A tryptophan, one of an adjacent pair on a target helix, stands out in a binding site rich in aromatic side chains. The target is a DUF6973 domain-containing protein from Streptomyces cinereoruber, possibly a single domain of it, and the design is an 82-residue minibinder with three helices. All structures and outcomes here are computer predictions, untested by experiment.

Target: MLLATFRKGRVNNAIRHFMWQTSLTFFYGARAAKRLGDAHEWGESGTDTKIDQHNNSVARSFAVRNWWSMLRWYYSGSFWWNLRHYALVYINKVYLKTRWP

Starting design: MSERERERERERERKMEKIRDQYDKKMSELAEKLLDELEKELKKSGKKDDEELDKAIGNLLSKNYDKQKEILKEILEKKKKL

Co-folded model of the target and the binder:
Amino acid sequence: MLLATFRKGRVNNAIRHFMWQTSLTFFYGARAAKRLGDAHEWGESGTDTKIDQHNNSVARSFAVRNWWSMLRWYYSGSFWWNLRHYALVYINKVYLKTRWP
Amino acid sequence: MSERERERERERERKMEKIRDQYDKKMSELAEKLLDELEKELKKSGKKDDEELDKAIGNLLSKNYDKQKEILKEILEKKKKL
């Protein structure tokens, strides 16, 4: 019970950071997304920050590589569904981290 | 032949990247003040509340919605000409 709740929180955090950073990169570019991601982590250190910065970087790279697919998802009404879908795929492949290292 | 097709695809990819870079610049210019304000707010709040983060990001994404749609429509039209 407790472990399942704890894992859900770490998985949810990875999904949120992925979707946040991919959408920002799509709309405003990778530099803007990085500025805001770094500001969110400002003055923090430790394991959670290392995880979040890794996942933010992964998300920005995803959005750059897949920008035109994301445009298609935007106009087909599947934008957020696809971002959540790929966040889950990336968690399963351990491209997004839910623990550190 | 296969070489020519590869070169045409690389050229198309370069053109598509330029179009995206132009979009990024337009969007950054459109949102520059808002990005500056949000950056300051995020530095103050830090990692304290994921709900506040979601709200701030939602506000950023919705602030210039009509202009964002117009710019994205222009980008889509440019891609169709490739």

Each candidate carries one or more swaps in the binder and is compared with the parent, the best design so far.

## Candidate 1

Problem: What is the predicted effect of Arg20 to Glu with Asp54 to Gly on binding?

Solution: Negative, and strongly so. In the parent, Arg20 on helix 1 lies against target Trp67, and Asp54 on helix 2 forms a salt bridge with target Arg16. The candidate has no reliable pose, so new contacts cannot be read. Glutamate may suit an aromatic face poorly, and glycine may loosen the helix.

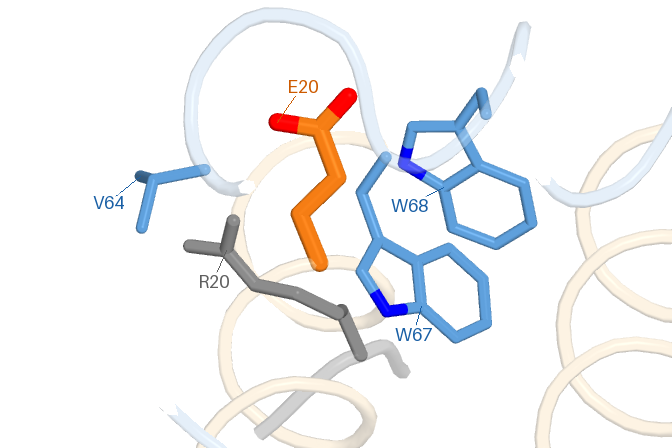
Arg20 to Glu, overlaid on the parent's pose near target Val64, Trp67 and Trp68, with the old side chain gray, the new one orange and target residues blue. The close-ups each come from a single predicted structure, whose polar contacts are dashed; the text follows the consensus of the predictions, so the two can differ.

## Candidate 2

Problem: Does Lys47 to Ser with Lys79 to Phe favour or disfavour predicted binding?

Solution: It disfavours it heavily. Lys47, in a binder loop, makes salt bridges with target Glu41 and Asp52, whereas the short, neutral serine reaches only target His40. On helix 3, Phe79 touches target Trp68 just as lysine does. Lost charge pairing is a plausible cause, though neither swap is tested alone.

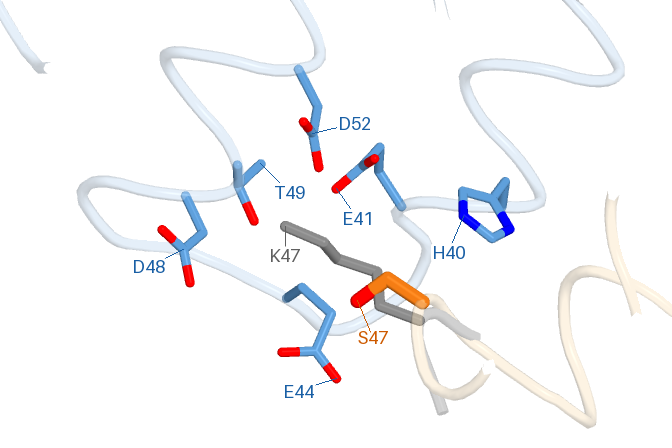
Lys47 to Ser beside target His40, Glu41, Glu44 and Asp52.

## Candidate 3

Problem: What is the net predicted effect on binding when the parent takes Tyr23 to Met?

Solution: A large net loss. Tyr23 on helix 1 rests against target Phe27 and Trp67, while methionine finds no lasting contact. The binder's Lys47 also loses part of its network. A flexible chain seems a poor substitute for a flat ring among these aromatics.

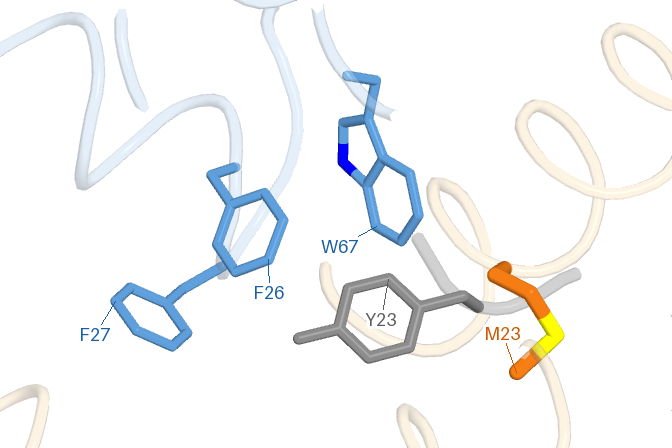
Tyr23 to Met beside target Phe26, Phe27 and Trp67.

## Candidate 4

Problem: Would Leu35 to Met with Asp54 to Ser be expected to raise or lower binding?

Solution: Lower it, most likely. Met35 on helix 1 keeps leucine's contacts with target Ala32 and Leu36. Ser54 gives up the salt bridge to target Arg16, and the binder's Tyr23 slips off target Phe27. Either loss could contribute.

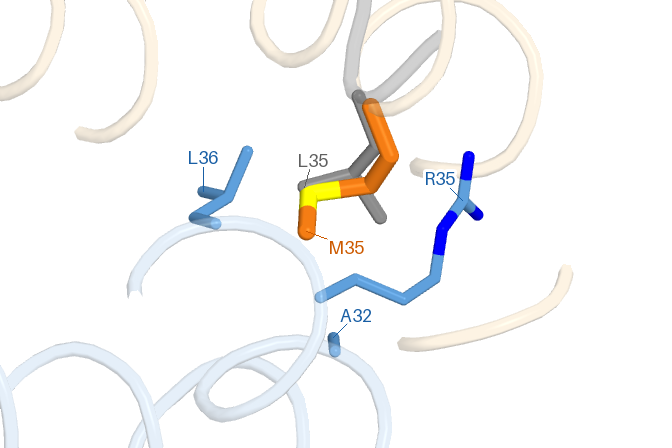
Leu35 to Met beside target Ala32, Arg35 and Leu36.

## Candidate 5

Problem: Is Leu60 to Phe predicted to be affinity-enhancing, affinity-reducing or neutral?

Solution: Affinity-reducing. Leu60 on helix 2 packs against target Tyr28 and hydrogen-bonds to it through the binder backbone. Phenylalanine keeps the packing and reaches target Leu24, but the bond disappears and the binder's Leu61 leaves target Trp80. The bulkier ring may push this stretch out of position.

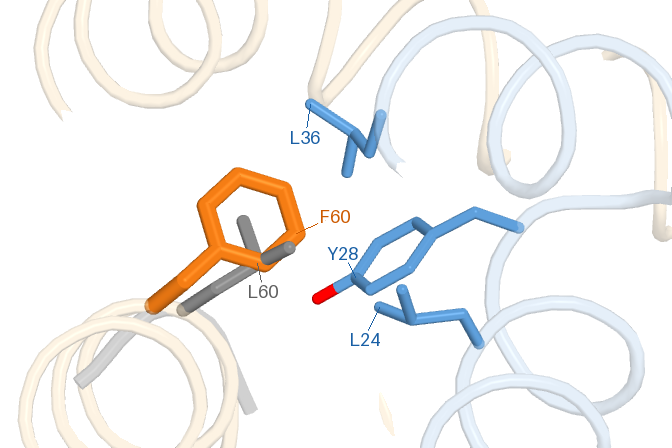
Leu60 to Phe beside target Leu24, Tyr28 and Leu36.

## Candidate 6

Problem: How is Asp24 to His with Ile57 to Leu predicted to affect binding?

Solution: Positively. Asp24 on helix 1 only grazes the target. Histidine hydrogen-bonds to target Trp67 and the backbone of Thr25 and Phe26, and packs against Tyr28, Gly29 and Trp67. Leu57 on helix 2 keeps isoleucine's contacts with target Trp20 and Leu24. A polar ring plausibly suits a spot with both backbone groups and aromatics, although the swaps cannot be credited separately. Both pass into the new parent.

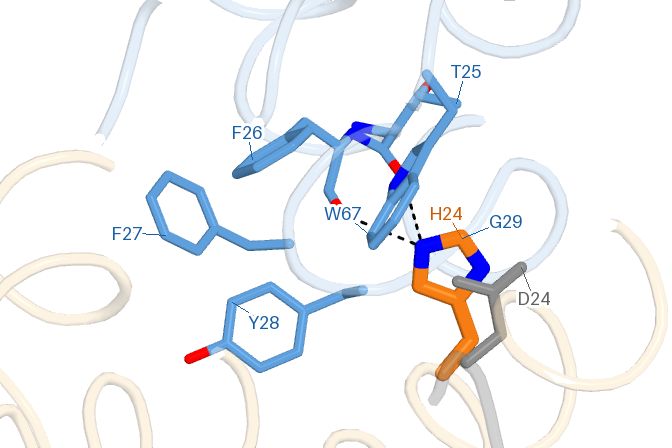
Asp24 to His beside target Thr25, Phe26, Tyr28, Gly29 and Trp67.

## Candidate 7

Problem: Do the predictions favour or disfavour Tyr23 to Trp with Leu61 to Asp?

Solution: They strongly disfavour it. Trp23 keeps tyrosine's partners and adds target Phe26. On helix 2, Leu61 packs against target Phe27 and Trp80, but aspartate scarcely brushes Phe27. A charge on this hydrophobic patch is probably costly, though the larger ring at 23 may also contribute.

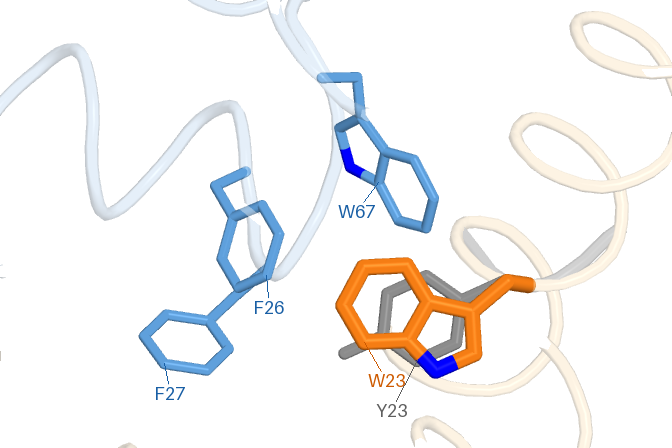
Tyr23 to Trp beside target Phe26, Phe27 and Trp67.

## Candidate 8

Problem: What net change in binding is computed for Ile75 to Thr?

Solution: A net gain. On helix 3, the smaller, more polar threonine touches target Trp67 and Trp68, as isoleucine does. The binder's Met16 gains a backbone hydrogen bond to Trp68 and its Met27 regains target Phe27, while its Gln68 and Leu72 lose contacts. These mixed shifts do not clearly explain the gain. Thr75 is carried forward.

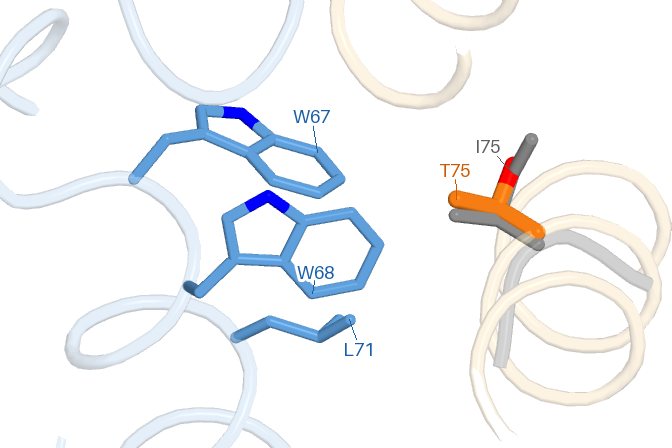
Ile75 to Thr beside target Trp67, Trp68 and Leu71.

## Candidate 9

Problem: Relative to the parent, should His24 to Asn with Leu60 to Val raise or lower predicted binding?

Solution: Lower it, most likely. Asn24 still hydrogen-bonds to the target backbone, now at Phe26 and Phe27, but loses histidine's hold on target Trp67. Val60 touches target Tyr28 without leucine's backbone hydrogen bond. Both smaller side chains seem to do only part of the job.

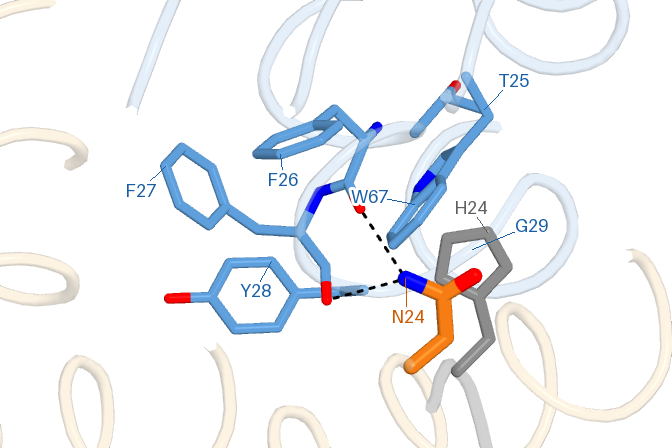
His24 to Asn beside target Thr25, Phe26, Phe27 and Trp67.

## Candidate 10

Problem: Classify Tyr65 to His with Leu76 to Val as affinity-enhancing, affinity-reducing or neutral in the model.

Solution: About neutral. Both swaps lie on helix 3. Tyr65 only skims target Tyr74, so little is lost when histidine makes no stable contact. Val76 preserves leucine's hydrophobic contact with target Tyr75. The parent stays.

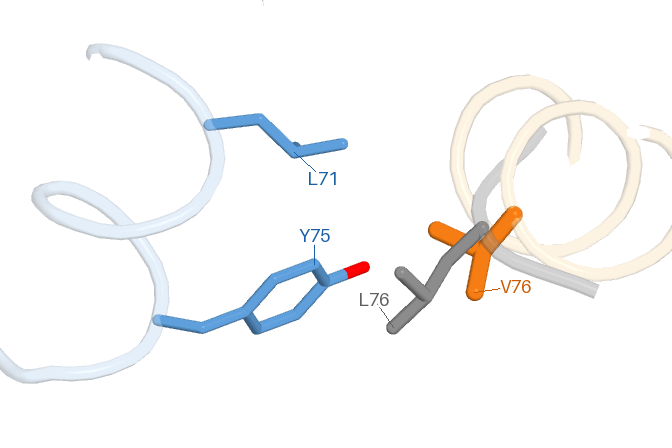
Leu76 to Val beside target Leu71 and Tyr75.

## Candidate 11

Problem: What is the modelled effect of Arg20 to Trp with Ser28 to Met on binding?

Solution: Negative, by a wide margin. In the parent, Arg20 lies on target Trp67 and hydrogen-bonds to the backbone of target Val64, while Ser28 on helix 1 bonds to that of target Tyr28. The candidate's placement is too uncertain to interpret. Bulky, largely nonpolar replacements may fit these polar roles poorly.

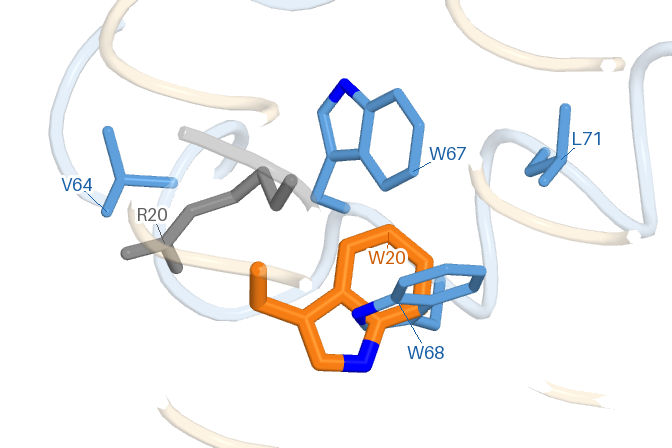
Arg20 to Trp, overlaid on the parent's pose near target Val64, Trp67 and Trp68.

## Candidate 12

Problem: Does Leu61 to Lys with Leu72 to Tyr favour or disfavour computed binding?

Solution: It disfavours it greatly. Lys61 still touches target Phe27, but brings a charge to a hydrophobic surface. On helix 3, Leu72 contacts target Trp67 and Tyr74; tyrosine keeps Tyr74 and trades Trp67 for Phe27 and Leu71. The binder's Arg20 also loses its bond to target Val64. Charge, crowding or both could be responsible.

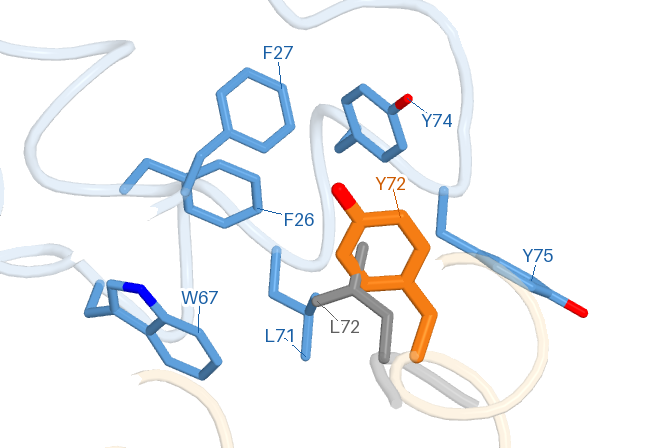
Leu72 to Tyr among target Phe27, Trp67, Leu71 and Tyr74.

## Candidate 13

Problem: What is the net predicted effect on binding of Met16 to Ala with Leu42 to Gln?

Solution: A net loss. Both swaps lie on helix 1. Ala16 keeps methionine's contacts with target Trp68, though with less surface to offer. Gln42 leaves target Leu36, stays on Ala39, bonds to its backbone and reaches Trp42. The new polar contact may not repay the reduced hydrophobic packing.

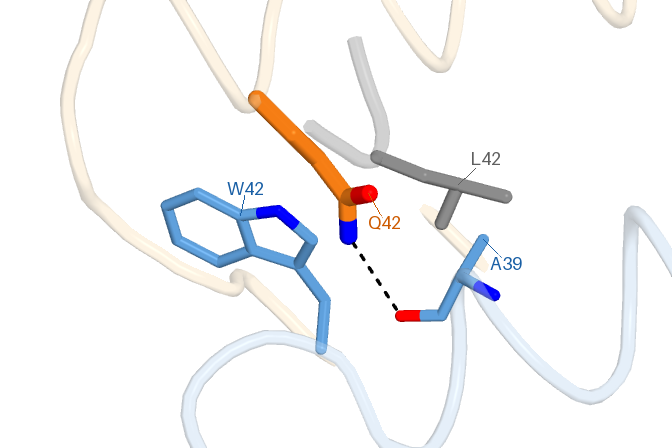
Leu42 to Gln beside target Ala39 and Trp42, with the parent overlaid on the new pose.

## Candidate 14

Problem: Would Leu53 to Tyr be expected to raise or lower binding?

Solution: Lower it, most likely. Leu53 on helix 2 touches target Leu3, Trp20 and His40. Tyrosine drops Leu3, adds Ala39 and hydrogen-bonds to the backbone of target Leu36. Meanwhile, the binder's Ser28 and Leu60 lose their hydrogen bonds to target Tyr28, suggesting that the ring fits only by shifting the binder.

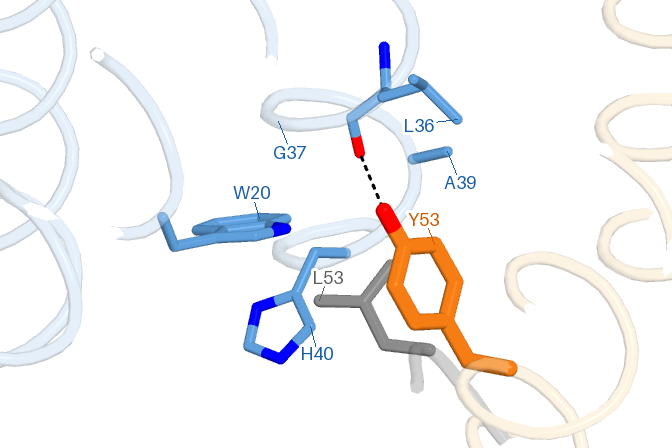
Leu53 to Tyr beside target Trp20, Leu36, Ala39 and His40, with the parent overlaid on the new pose.

## Candidate 15

Problem: Is Gly58 to Asn with Lys79 to Gly predicted to be affinity-enhancing, affinity-reducing or neutral?

Solution: Affinity-enhancing. Position 58 on helix 2 has no persistent target contact before or after, and Gly79 nearly abandons lysine's contact with target Trp68. Elsewhere, the binder's Gln68 moves from target Phe27 to bond with Tyr28. The swapped residues' contacts do not explain the gain, though replacing a mid-helix glycine may steady helix 2. Both swaps enter the parent.

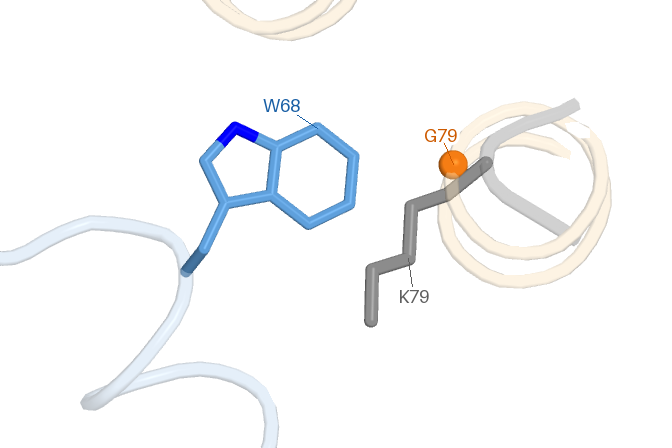
Lys79 to Gly beside target Trp68.

## Candidate 16

Problem: What is the predicted effect of Leu53 to Tyr with Gln68 to Tyr on binding?

Solution: Negative, and sharply so. Tyr53 again reaches target Leu36 and Ala39, but lacks this parent's backbone hydrogen bond to target Trp20. On helix 3, Tyr68 keeps glutamine's packing against target Tyr28 without its hydrogen bond. Tyr53 is already unfavourable alone in an earlier parent, and the second ring may add to the cost.

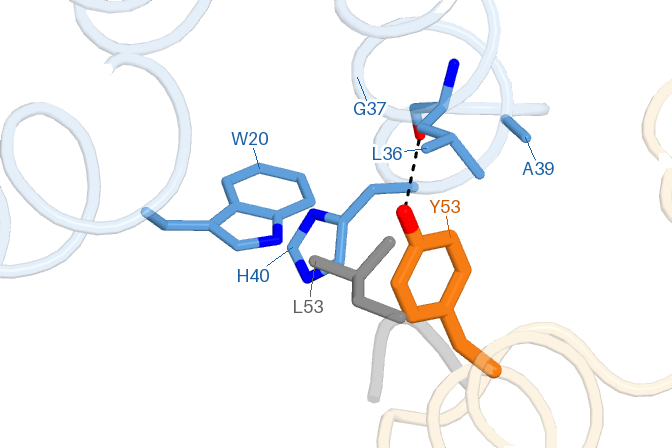
Leu53 to Tyr near target Trp20, Leu36, Ala39 and His40, with the parent overlaid on the new pose.

## Candidate 17

Problem: Does Met16 to Tyr with Leu57 to Glu favour or disfavour predicted binding?

Solution: It disfavours it. Tyr16 keeps methionine's contacts with target Trp68. Glu57 leaves leucine's partners, target Leu24 and Trp80, to hydrogen-bond with Trp20 and touch Leu36. That bond may not offset a charge in hydrophobic surroundings, although Tyr16 could share the blame.

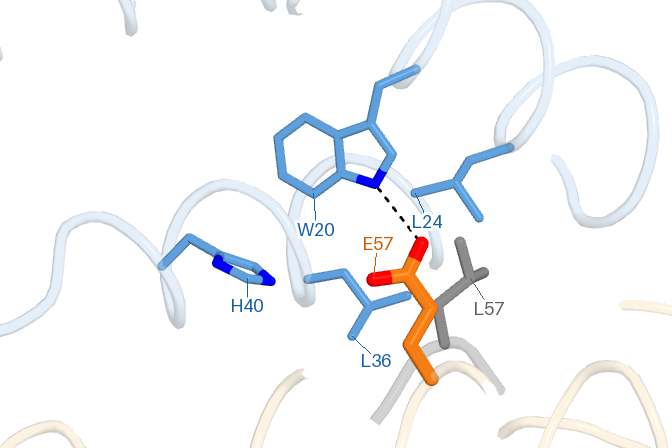
Leu57 to Glu beside target Trp20, Leu24 and Leu36, with the parent overlaid on the new pose.

## The resulting design

The best design is candidate 15, which carries Asp24 to His, Ile57 to Leu, Gly58 to Asn, Ile75 to Thr and Lys79 to Gly. It is predicted to bind far better than the start, with a confidently modelled interface.

Final design: MSERERERERERERKMEKIRDQYHKKMSELAEKLLDELEKELKKSGKKDDEELDKALNNLLSKNYDKQKEILKETLEKGKKL

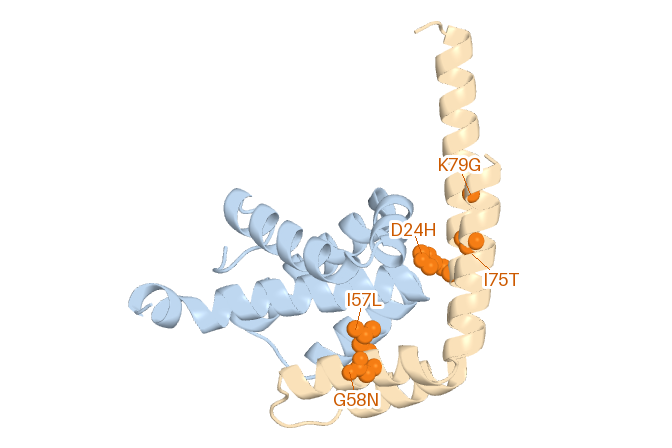
The final complex, with the target pale blue, the binder pale orange and side chains that differ from the start as orange spheres.

## What the target wants

The predictions favour a binder that grips the target's aromatic cluster from Phe26 to Tyr28, together with Trp67. On helix 1, that means tyrosine at 23, a hydrogen-bonding histidine ring at 24 and arginine at 20. On helix 2, leucines at 53, 57, 60 and 61 cover target Trp20, Leu24, Phe27, Tyr28 and Trp80. On helix 3, Gln68 bonds to target Tyr28, Leu72 packs among the aromatics, and threonine is preferred to isoleucine at 75.

Further along, the binder's Leu35 and Leu42 cover target Leu36. Its Asp36 and Glu39 pair with target Arg35, and its Asp50 with target Arg16.

The clearest things to avoid, each tested alone, are methionine at 23, tyrosine at 53 and phenylalanine at 60. Paired swaps also argue, less directly, against charges at 57 or 61 and against replacing Arg20, Lys47 or Asp54. Positions 65 and 76 appear tolerant of conservative changes.